Our target is a hemerythrin family protein from Treponema: MSEIKGFEWEDSLSVGYNTIDLHHKKLLTIMGQFKDLFDLPQEEYKLKIGKILKNLSDYTYYHFEEEEKVMKEYGYPYLKEHAEIHKSFIKKIREAIVPLASGNIETGLQFYDFLGRWLVEHIAGADHDWAEYIHKEHPEAQF

We start from this nanobody, numbered sequentially rather than by an antibody scheme: DVQLVESGGGLVQPGGSLRLSCAASESLFRIGSMAWYRQGPGEQRELVAVISRRGKTYYADSVKGRFTISRDNAKNMVYLLMSNLRPEDTAVYYCNRGLIAPWGQGTQVTVSS

In silico complex, binder last:
């Protein structure tokens, strides 16, 4: 039996800002909903995969815009570099929607694994870089 | 140009230890967090550990308690101390800065059983 990896929130992922931590938790919740599709029969999976991918794409875009607004508001020097990483990821999600909606469960599982690894890596790494900058340069900031 | 050089890999027996090193350019190292990744045969590259500029760490579940990431900001070095190594840890190990740095050549770790 293959074991499907979960991508769950843990406190070490916290960037120390409540609004952004809630966004990250929501993204991991949507990933959990994506994971649940792989227990379904192929026909039911095909009916549901499109909505999950759409929700993920829309929420990721919203979250990245909000994150970039915070970086701009507090003068994070590497905003442009960070935003290019966001743009690249959004492009990958959007390019995957049509092929995955017509694909099988195995193809969807490979993309799920890529998305989850990418999200955790991005949150644990690059998102802490801007958050530590703001904690240091604007210790009174709340959001 | 951005440069990342991994070293310290090798052949070890199960239960053994290795310390990997990553030399990064000063400009790359100054910008942010550093991480170790690995790619086993036929597998996708996976995150192993992350260390923020100020030293906060994150570890993948598969290596928690066995691996320690550290950094020396004065030398622009990142390290991965690997203990209690298992055959499943066999992979090419890469360091990276999580935004835009190109991948280096990596360093091979082989845990033979």
């Amino acid at each position: 039996m293959s074991e499907i990896k979960g991508f769950e929130w843990e406190d070490s992922l916290s960037v120390g800002y409540n609004t952004i931590d809630l966004h990250h938790k929501k993204l991991l919740t949507i990933m959990g909903q994506f994971k649940d599709l792989f227990d379904l029969p192929q026909e039911e999976y095909k009916l549901k995969i499109g909505k999950i991918l759409k929700n993920l794409s829309d929420y990721t875009y919203y979250h990245f815009e909000e994150e970039e607004k915070v970086m701009k508001e507090y003068g994070y020097p590497y905003l442009k570099e960070h935003a290019e990483i966001h743009k690249s990821f959004i492009k990958k999600i959007r390019e995957a929607i049509v092929p995955l909606a017509s694909g099988n469960i195995e193809t969807g599982l490979q993309f799920y694994d890529f998305l989850g690894r990418w999200l955790v890596e991005h949150i644990a790494g690059a998102d802490h870089d801007w958050a530590e900058y703001i904690h240091k340069e604007h210790p009174e900031a709340q959001f | 140009d951005v440069q990342l050089v991994e070293s310290g890999g090798g052949l070890v027996q199960p239960g053994g230890s290795l310390r990997l090193s990553c030399a990064a350019s000063e400009s790359l190292f100054r910008i942010g967090s550093m991480a170790w990744y690995r790619q086993g045969p036929g597998e996708q590259r996976e995150l192993v550990a992350v260390i923020s500029r100020r030293g906060k760490t994150y570890y993948a579940d598969s290596v928690k308690g066995r691996f320690t990431i550290s950094r020396d900001n004065a030398k622009n070095m990142v390290y991965l101390l690997m203990s209690n190594l298992r055959p499943e840890d066999t992979a090419v190990y890469y360091c990276n800065r999580g935004l835009i740095a190109p991948w280096g050549q990596g360093t091979q770790v082989t845990v033979s059983s």

Every structure here is a prediction, and every verdict on binding is inferred from those predictions, with nothing measured.

We begin in the nanobody's CDR2 with p.Tyr58Asn. Tyr58 lies against the target's Glu10, Leu13, Val120 and Ala124. The result is a large predicted loss, and the model can no longer place the nanobody with confidence. A small polar amide probably cannot cover this mostly hydrophobic patch. The starting design remains the parent sequence, our best so far and the basis for the next step.

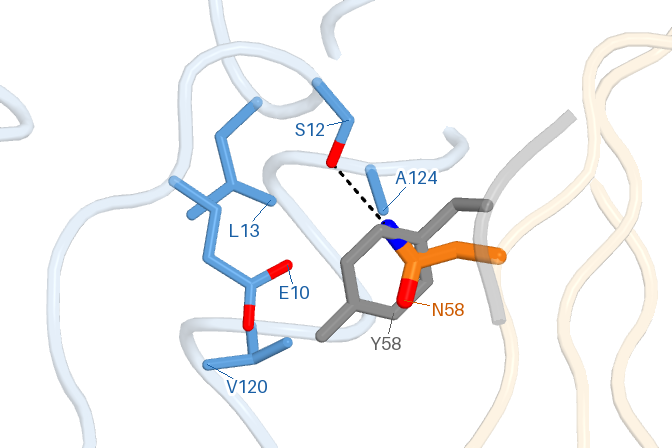
Here is p.Tyr58Asn, with the old side chain in gray, the new in orange, and target residues including Glu10, Leu13, Val120 and Ala124 in blue. The close-ups each come from a single predicted structure, whose polar contacts are dashed; the text goes by what most predictions agree on, which may be fewer bonds.

Next comes p.Val50Tyr, at a CDR2 valine that touches the target's Ala124. This variant is far less likely to bind, by the model, and has no reliable pose. Presumably a space that suits valine is too tight for an aromatic ring. We keep Val50.

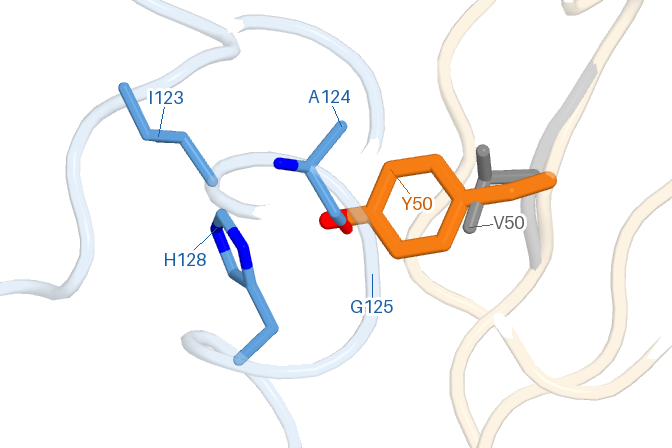
We see p.Val50Tyr laid onto the earlier pose, beside target residues Ile123, Ala124, Gly125 and His128.

With p.Tyr58Ser, we return to the ring that covers the target's Glu10, Leu13, Val120 and Ala124. Predicted affinity is far lower, and no convincing complex forms. Serine offers a hydroxyl without the ring, which suggests that a hydroxyl alone cannot stand in for tyrosine.

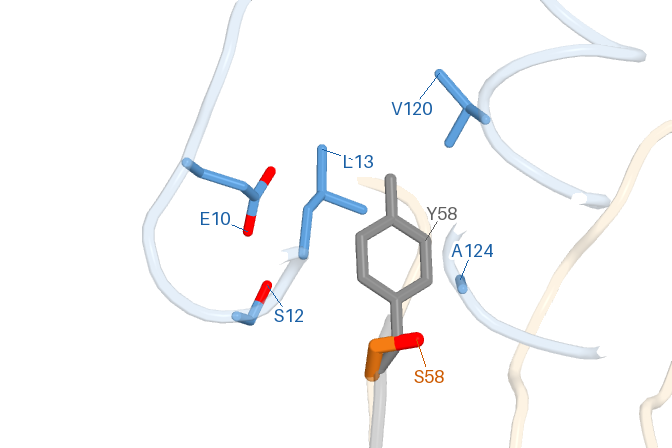
This is p.Tyr58Ser among target residues Glu10, Leu13, Val120 and Ala124.

Now take p.Ser33Leu, in CDR1. Ser33 sits against the target's Gly125 and hydrogen-bonds to its Asp129 through both side chain and backbone. The variant underperforms badly in silico, with its placement uncertain. Leucine removes the hydroxyl and adds bulk right against a target helix, and either could be responsible.

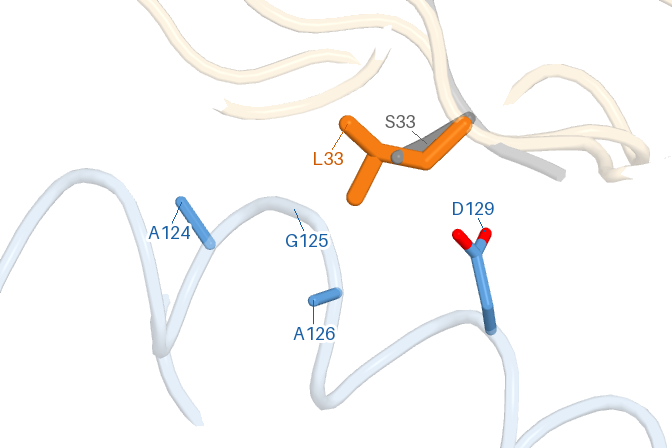
Overlaid on the earlier pose, p.Ser33Leu appears with the target's Ala124, Gly125, Ala126 and Asp129.

Also in CDR1, p.Ile31Leu changes the residue resting on Tyr78, in a target loop. Here we get a predicted gain. Leu31 keeps that contact and also reaches the target's Glu81, so moving the side chain's branch point may improve the fit. Leu31 enters the parent sequence.

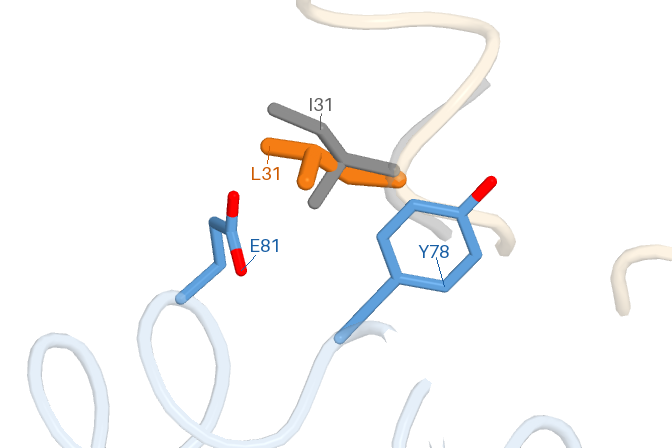
For p.Ile31Leu, the old binder is laid onto the new pose beside target residues Tyr78 and Glu81.

The next step is p.Ser52Lys, at a CDR2 serine that hydrogen-bonds to the target's Glu132. It brings a large predicted loss, and the model finds no dependable pose. You might expect lysine to pair with that glutamate, but it is probably too long for a gap that serine already spans.

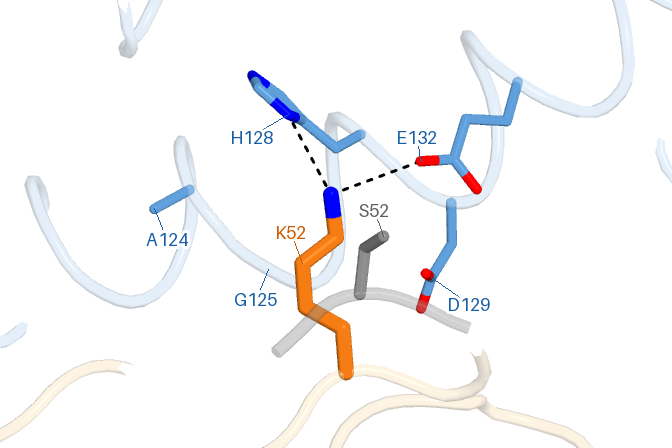
Around p.Ser52Lys we see the target's His128, Asp129 and Glu132.

Consider p.Leu31Met, where the CDR1 leucine touches the target's Tyr78 and Glu81. Predicted affinity is essentially unchanged. Methionine holds on to Tyr78 alone. Elsewhere, the nanobody's Arg53 backbone gains a hydrogen bond to target Glu132 and its Asp61 pairs with target Lys5, while links to the target's Ala126, Glu121 and Trp118 drop away. These shifts may cancel out, and Leu31 stays.

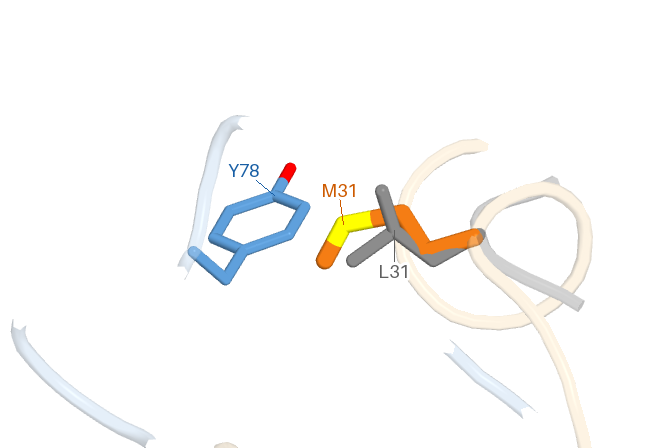
Here p.Leu31Met appears with target Tyr78, the old binder laid onto the new pose.

We move to CDR3 for p.Ile100Leu, where isoleucine leans on the target's Ile85. The variant underperforms in silico. Leucine still touches Ile85, so that contact does not explain the result. The nanobody does lose hydrogen bonds to the target backbone at Ala126 and Ser12, and its Leu99 leaves target Trp118, perhaps reflecting a small shift in seating.

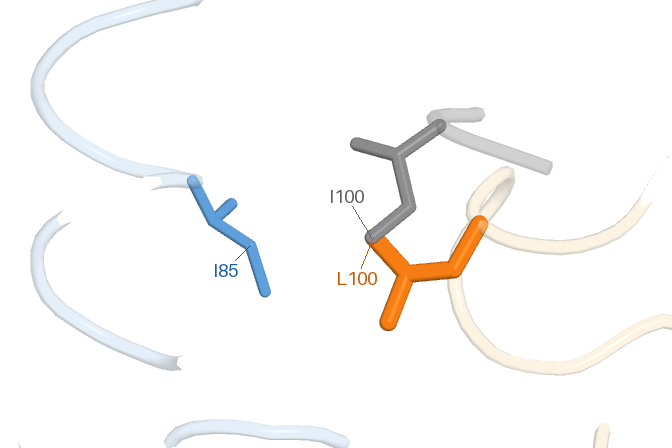
This view shows p.Ile100Leu beside target Ile85.

Back in CDR1, we have p.Ser33Asn. In the current parent sequence, Ser33 meets the target's Gly125, hydrogen-bonds to the Ala126 backbone, and uses its own backbone to bond with Asp129. Predicted affinity falls sharply. Asparagine stays against Gly125 but bonds to target Glu121 instead, and CDR2 loses hydrogen bonds to the target's Glu132 and Ser12. Even a modestly larger polar residue seems to disturb the surrounding network.

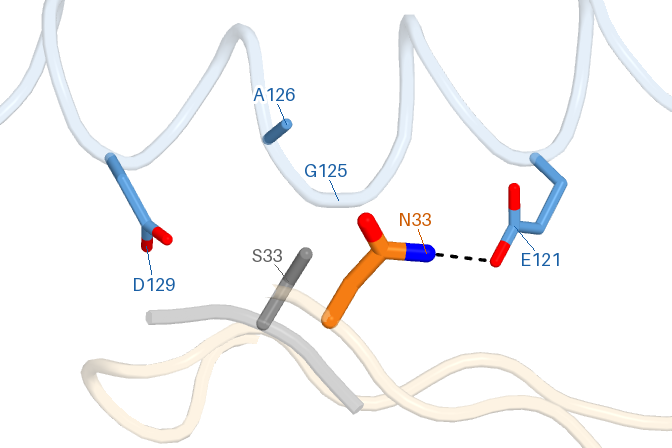
We see p.Ser33Asn with target residues Glu121, Gly125, Ala126 and Asp129.

In p.Tyr58Ile, a branched hydrophobe replaces the CDR2 ring lying on the target's Glu10, Leu13, Val120 and Ala124. By the model, this nanobody is far less likely to bind, and its pose is unresolved. Hydrophobicity alone appears insufficient, and the patch may need a broad, flat partner.

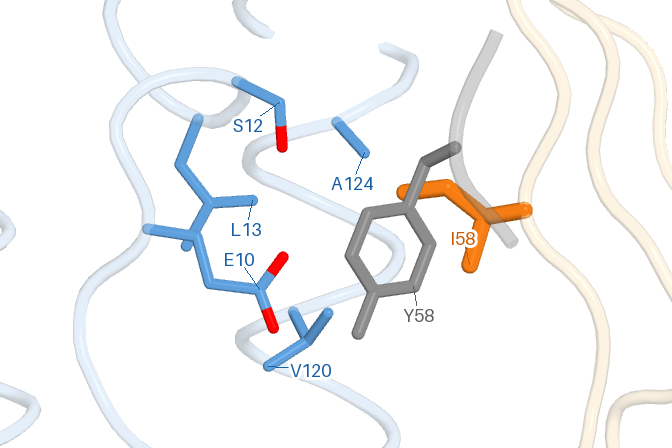
Target residues Glu10, Leu13, Val120 and Ala124 surround p.Tyr58Ile.

Then comes p.Ser33Asp, at the CDR1 serine contacting the target's Gly125, Ala126 and Asp129. The predicted loss is large, with no trustworthy pose to inspect. A carboxylate near Asp129 would plausibly be repelled. Since leucine and asparagine also fare poorly, though, size may be the shared problem.

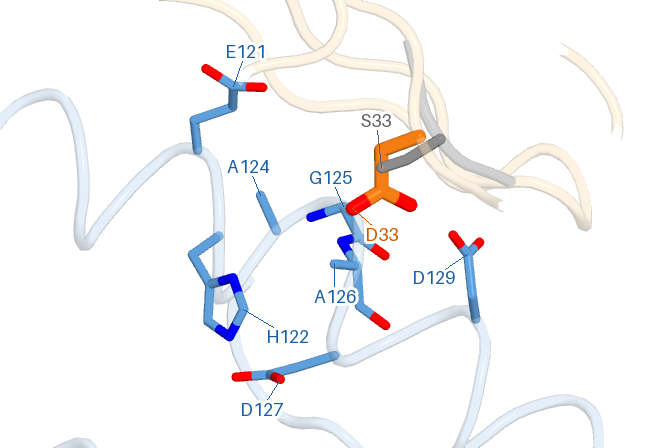
Laid onto the earlier pose, p.Ser33Asp is shown with target residues including Gly125, Ala126 and Asp129.

In CDR3, p.Leu99Ile alters a leucine nestled against the target's Phe114 and Trp118. Predicted affinity is lower. Isoleucine keeps Trp118 but loses Phe114, possibly because it branches closer to the backbone. A salt bridge appears between nanobody Glu46 and target Arg117, apparently without making up the difference.

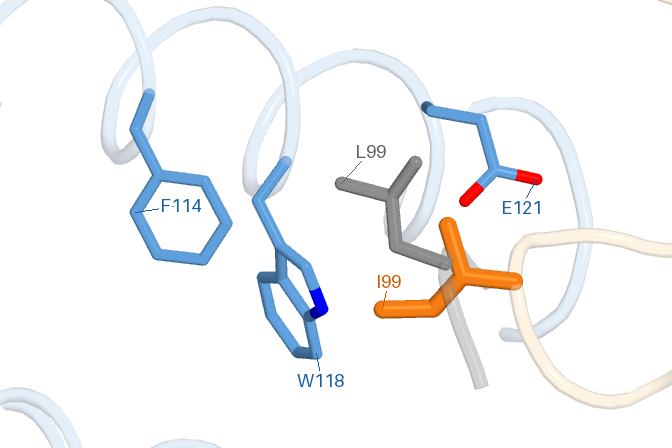
Here is p.Leu99Ile with the target's Phe114, Trp118 and Glu121.

At the same position, p.Leu99Arg puts a long, charged side chain in place of the leucine touching target Phe114 and Trp118. It outperforms the parent sequence in silico. Arginine leaves the aromatic residues to lie along the target's Glu121 and form a salt bridge with it. The nanobody's Glu46 and Asp61 also pair with target Arg117 and Lys5, and its Arg53 backbone bonds to Glu132, although hydrogen bonds to target Ala126, Arg117 and Ser12 go. Charge pairing seems to be worth more here than the hydrophobic contact, and we carry Arg99 forward.

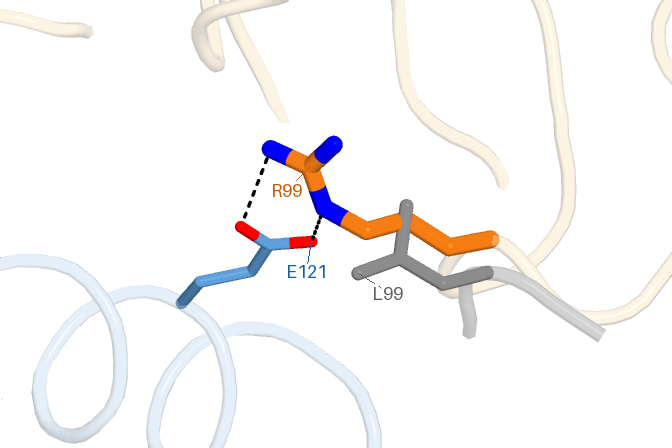
With the old binder laid onto the new pose, we see p.Leu99Arg and target Glu121.

Now for p.Arg53Tyr, in CDR2, where the arginine's backbone hydrogen-bonds to the target's Glu132. The variant is more likely to bind, by the model. Tyrosine makes the same backbone bond, so the contacts offer no explanation. Tyr53 joins Leu31 and Arg99 in the parent sequence.

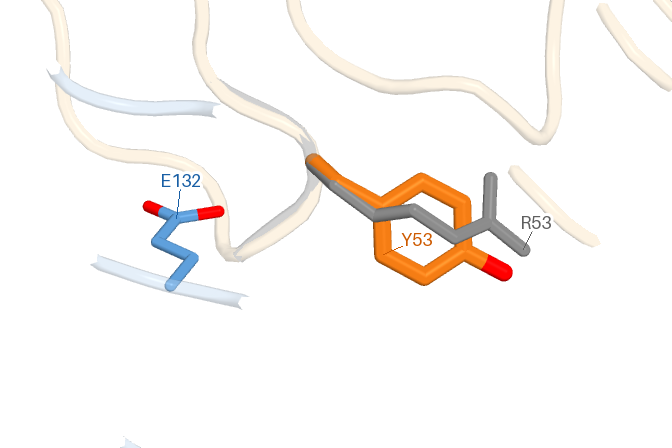
This is p.Arg53Tyr beside target Glu132.

The substitution p.Tyr58Trp enlarges the CDR2 ring that covers the target's Glu10, Leu13, Val120 and Ala124. We get a predicted loss, though a milder one than with the earlier replacements here. Tryptophan still lies on Leu13, Val120 and Ala124, but hydrogen-bonds to Glu10 instead of resting against it. An aromatic face seems to preserve the interface, with tyrosine the closer fit.

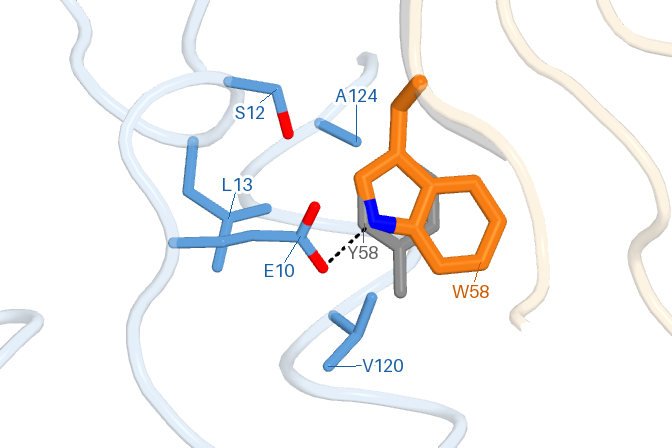
We see p.Tyr58Trp among the target's Glu10, Leu13, Val120 and Ala124.

Over in CDR3, p.Arg97Lys changes the residue that forms a salt bridge with the target's Asp129. Predicted affinity is higher. Lysine makes the same bridge, so the contacts do not tell us why, although its smaller charged group may sit more comfortably. Lys97 is carried forward.

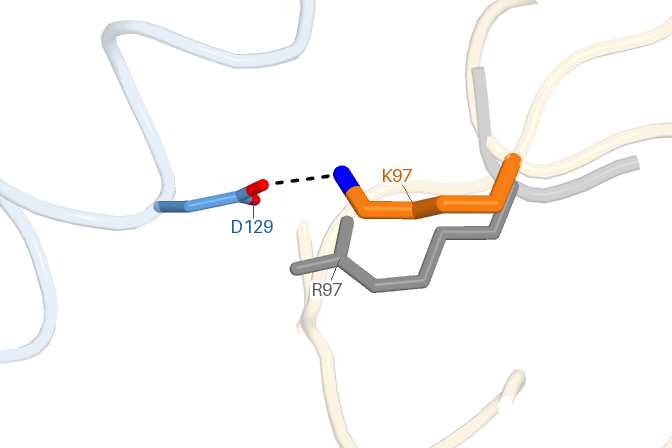
Here p.Arg97Lys appears with target Asp129.

We turn to p.Tyr58Leu, again at the CDR2 tyrosine spanning the target's Glu10, Leu13, Val120 and Ala124. It underperforms by a wide margin in silico, and the model cannot settle on a complex. As with isoleucine, an aliphatic side chain seems unable to replace the aromatic surface, so Tyr58 stays.

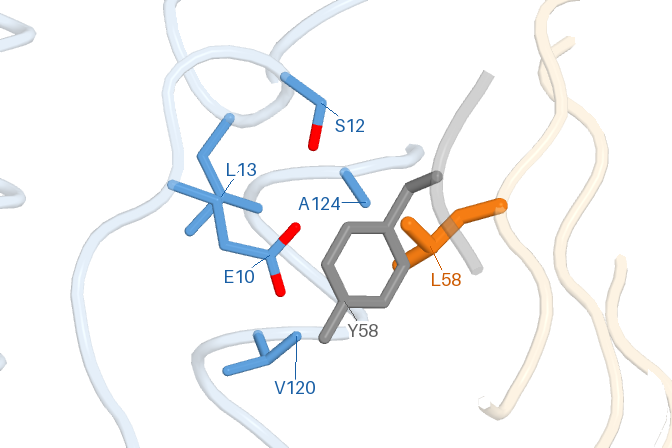
This view places p.Tyr58Leu with target residues Glu10, Leu13, Val120 and Ala124.

Our best design overall is therefore p.Ile31Leu/p.Arg53Tyr/p.Arg97Lys/p.Leu99Arg, a large predicted gain over the start, with a confidently modelled interface: DVQLVESGGGLVQPGGSLRLSCAASESLFRLGSMAWYRQGPGEQRELVAVISYRGKTYYADSVKGRFTISRDNAKNMVYLLMSNLRPEDTAVYYCNKGRIAPWGQGTQVTVSS

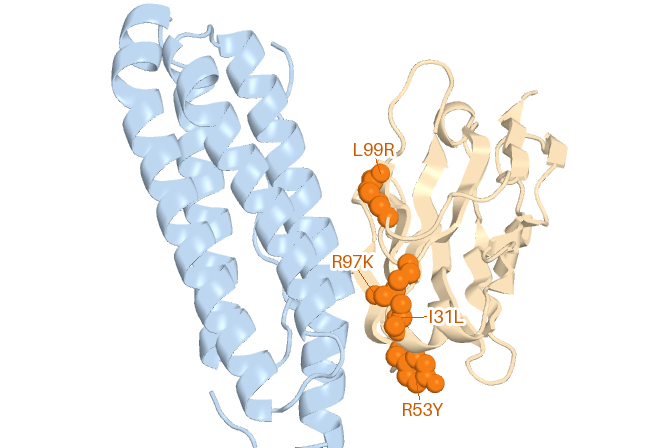
The whole final complex shows the target in pale blue and the nanobody in pale orange, with side chains that differ from the start as orange spheres.

So what does this target want from a binder? The predictions favor an aromatic residue at nanobody position 58, preferably tyrosine, over the target's Glu10, Leu13, Val120 and Ala124. They favor small residues where the nanobody approaches the helical surface: Val50 against target Ala124, Ser33 against Gly125 and Asp129, and Ser52 bonded to Glu132. The nanobody's backbone at positions 53 and 54 also holds Glu132, while its Lys56 reaches the target's Ser12 and Ser14.

Around that core, the predictions favor positive charges facing the target's acids, with Lys97 on Asp129 and Arg99 on Glu121. The framework contributes too, through Lys64 on target Glu10 and Leu47 on Glu121, though neither is varied here. Leucine at nanobody position 31 suits target Tyr78, with methionine about equal, and tyrosine is preferred to arginine at 53 for reasons we cannot see.

The predictions argue against losing the ring at 58, enlarging the residues at 33, 50 or 52, and treating leucine and isoleucine as interchangeable at 31, 99 or 100. And as lysine at 52 suggests, a complementary charge is likely to help only where there is room for it.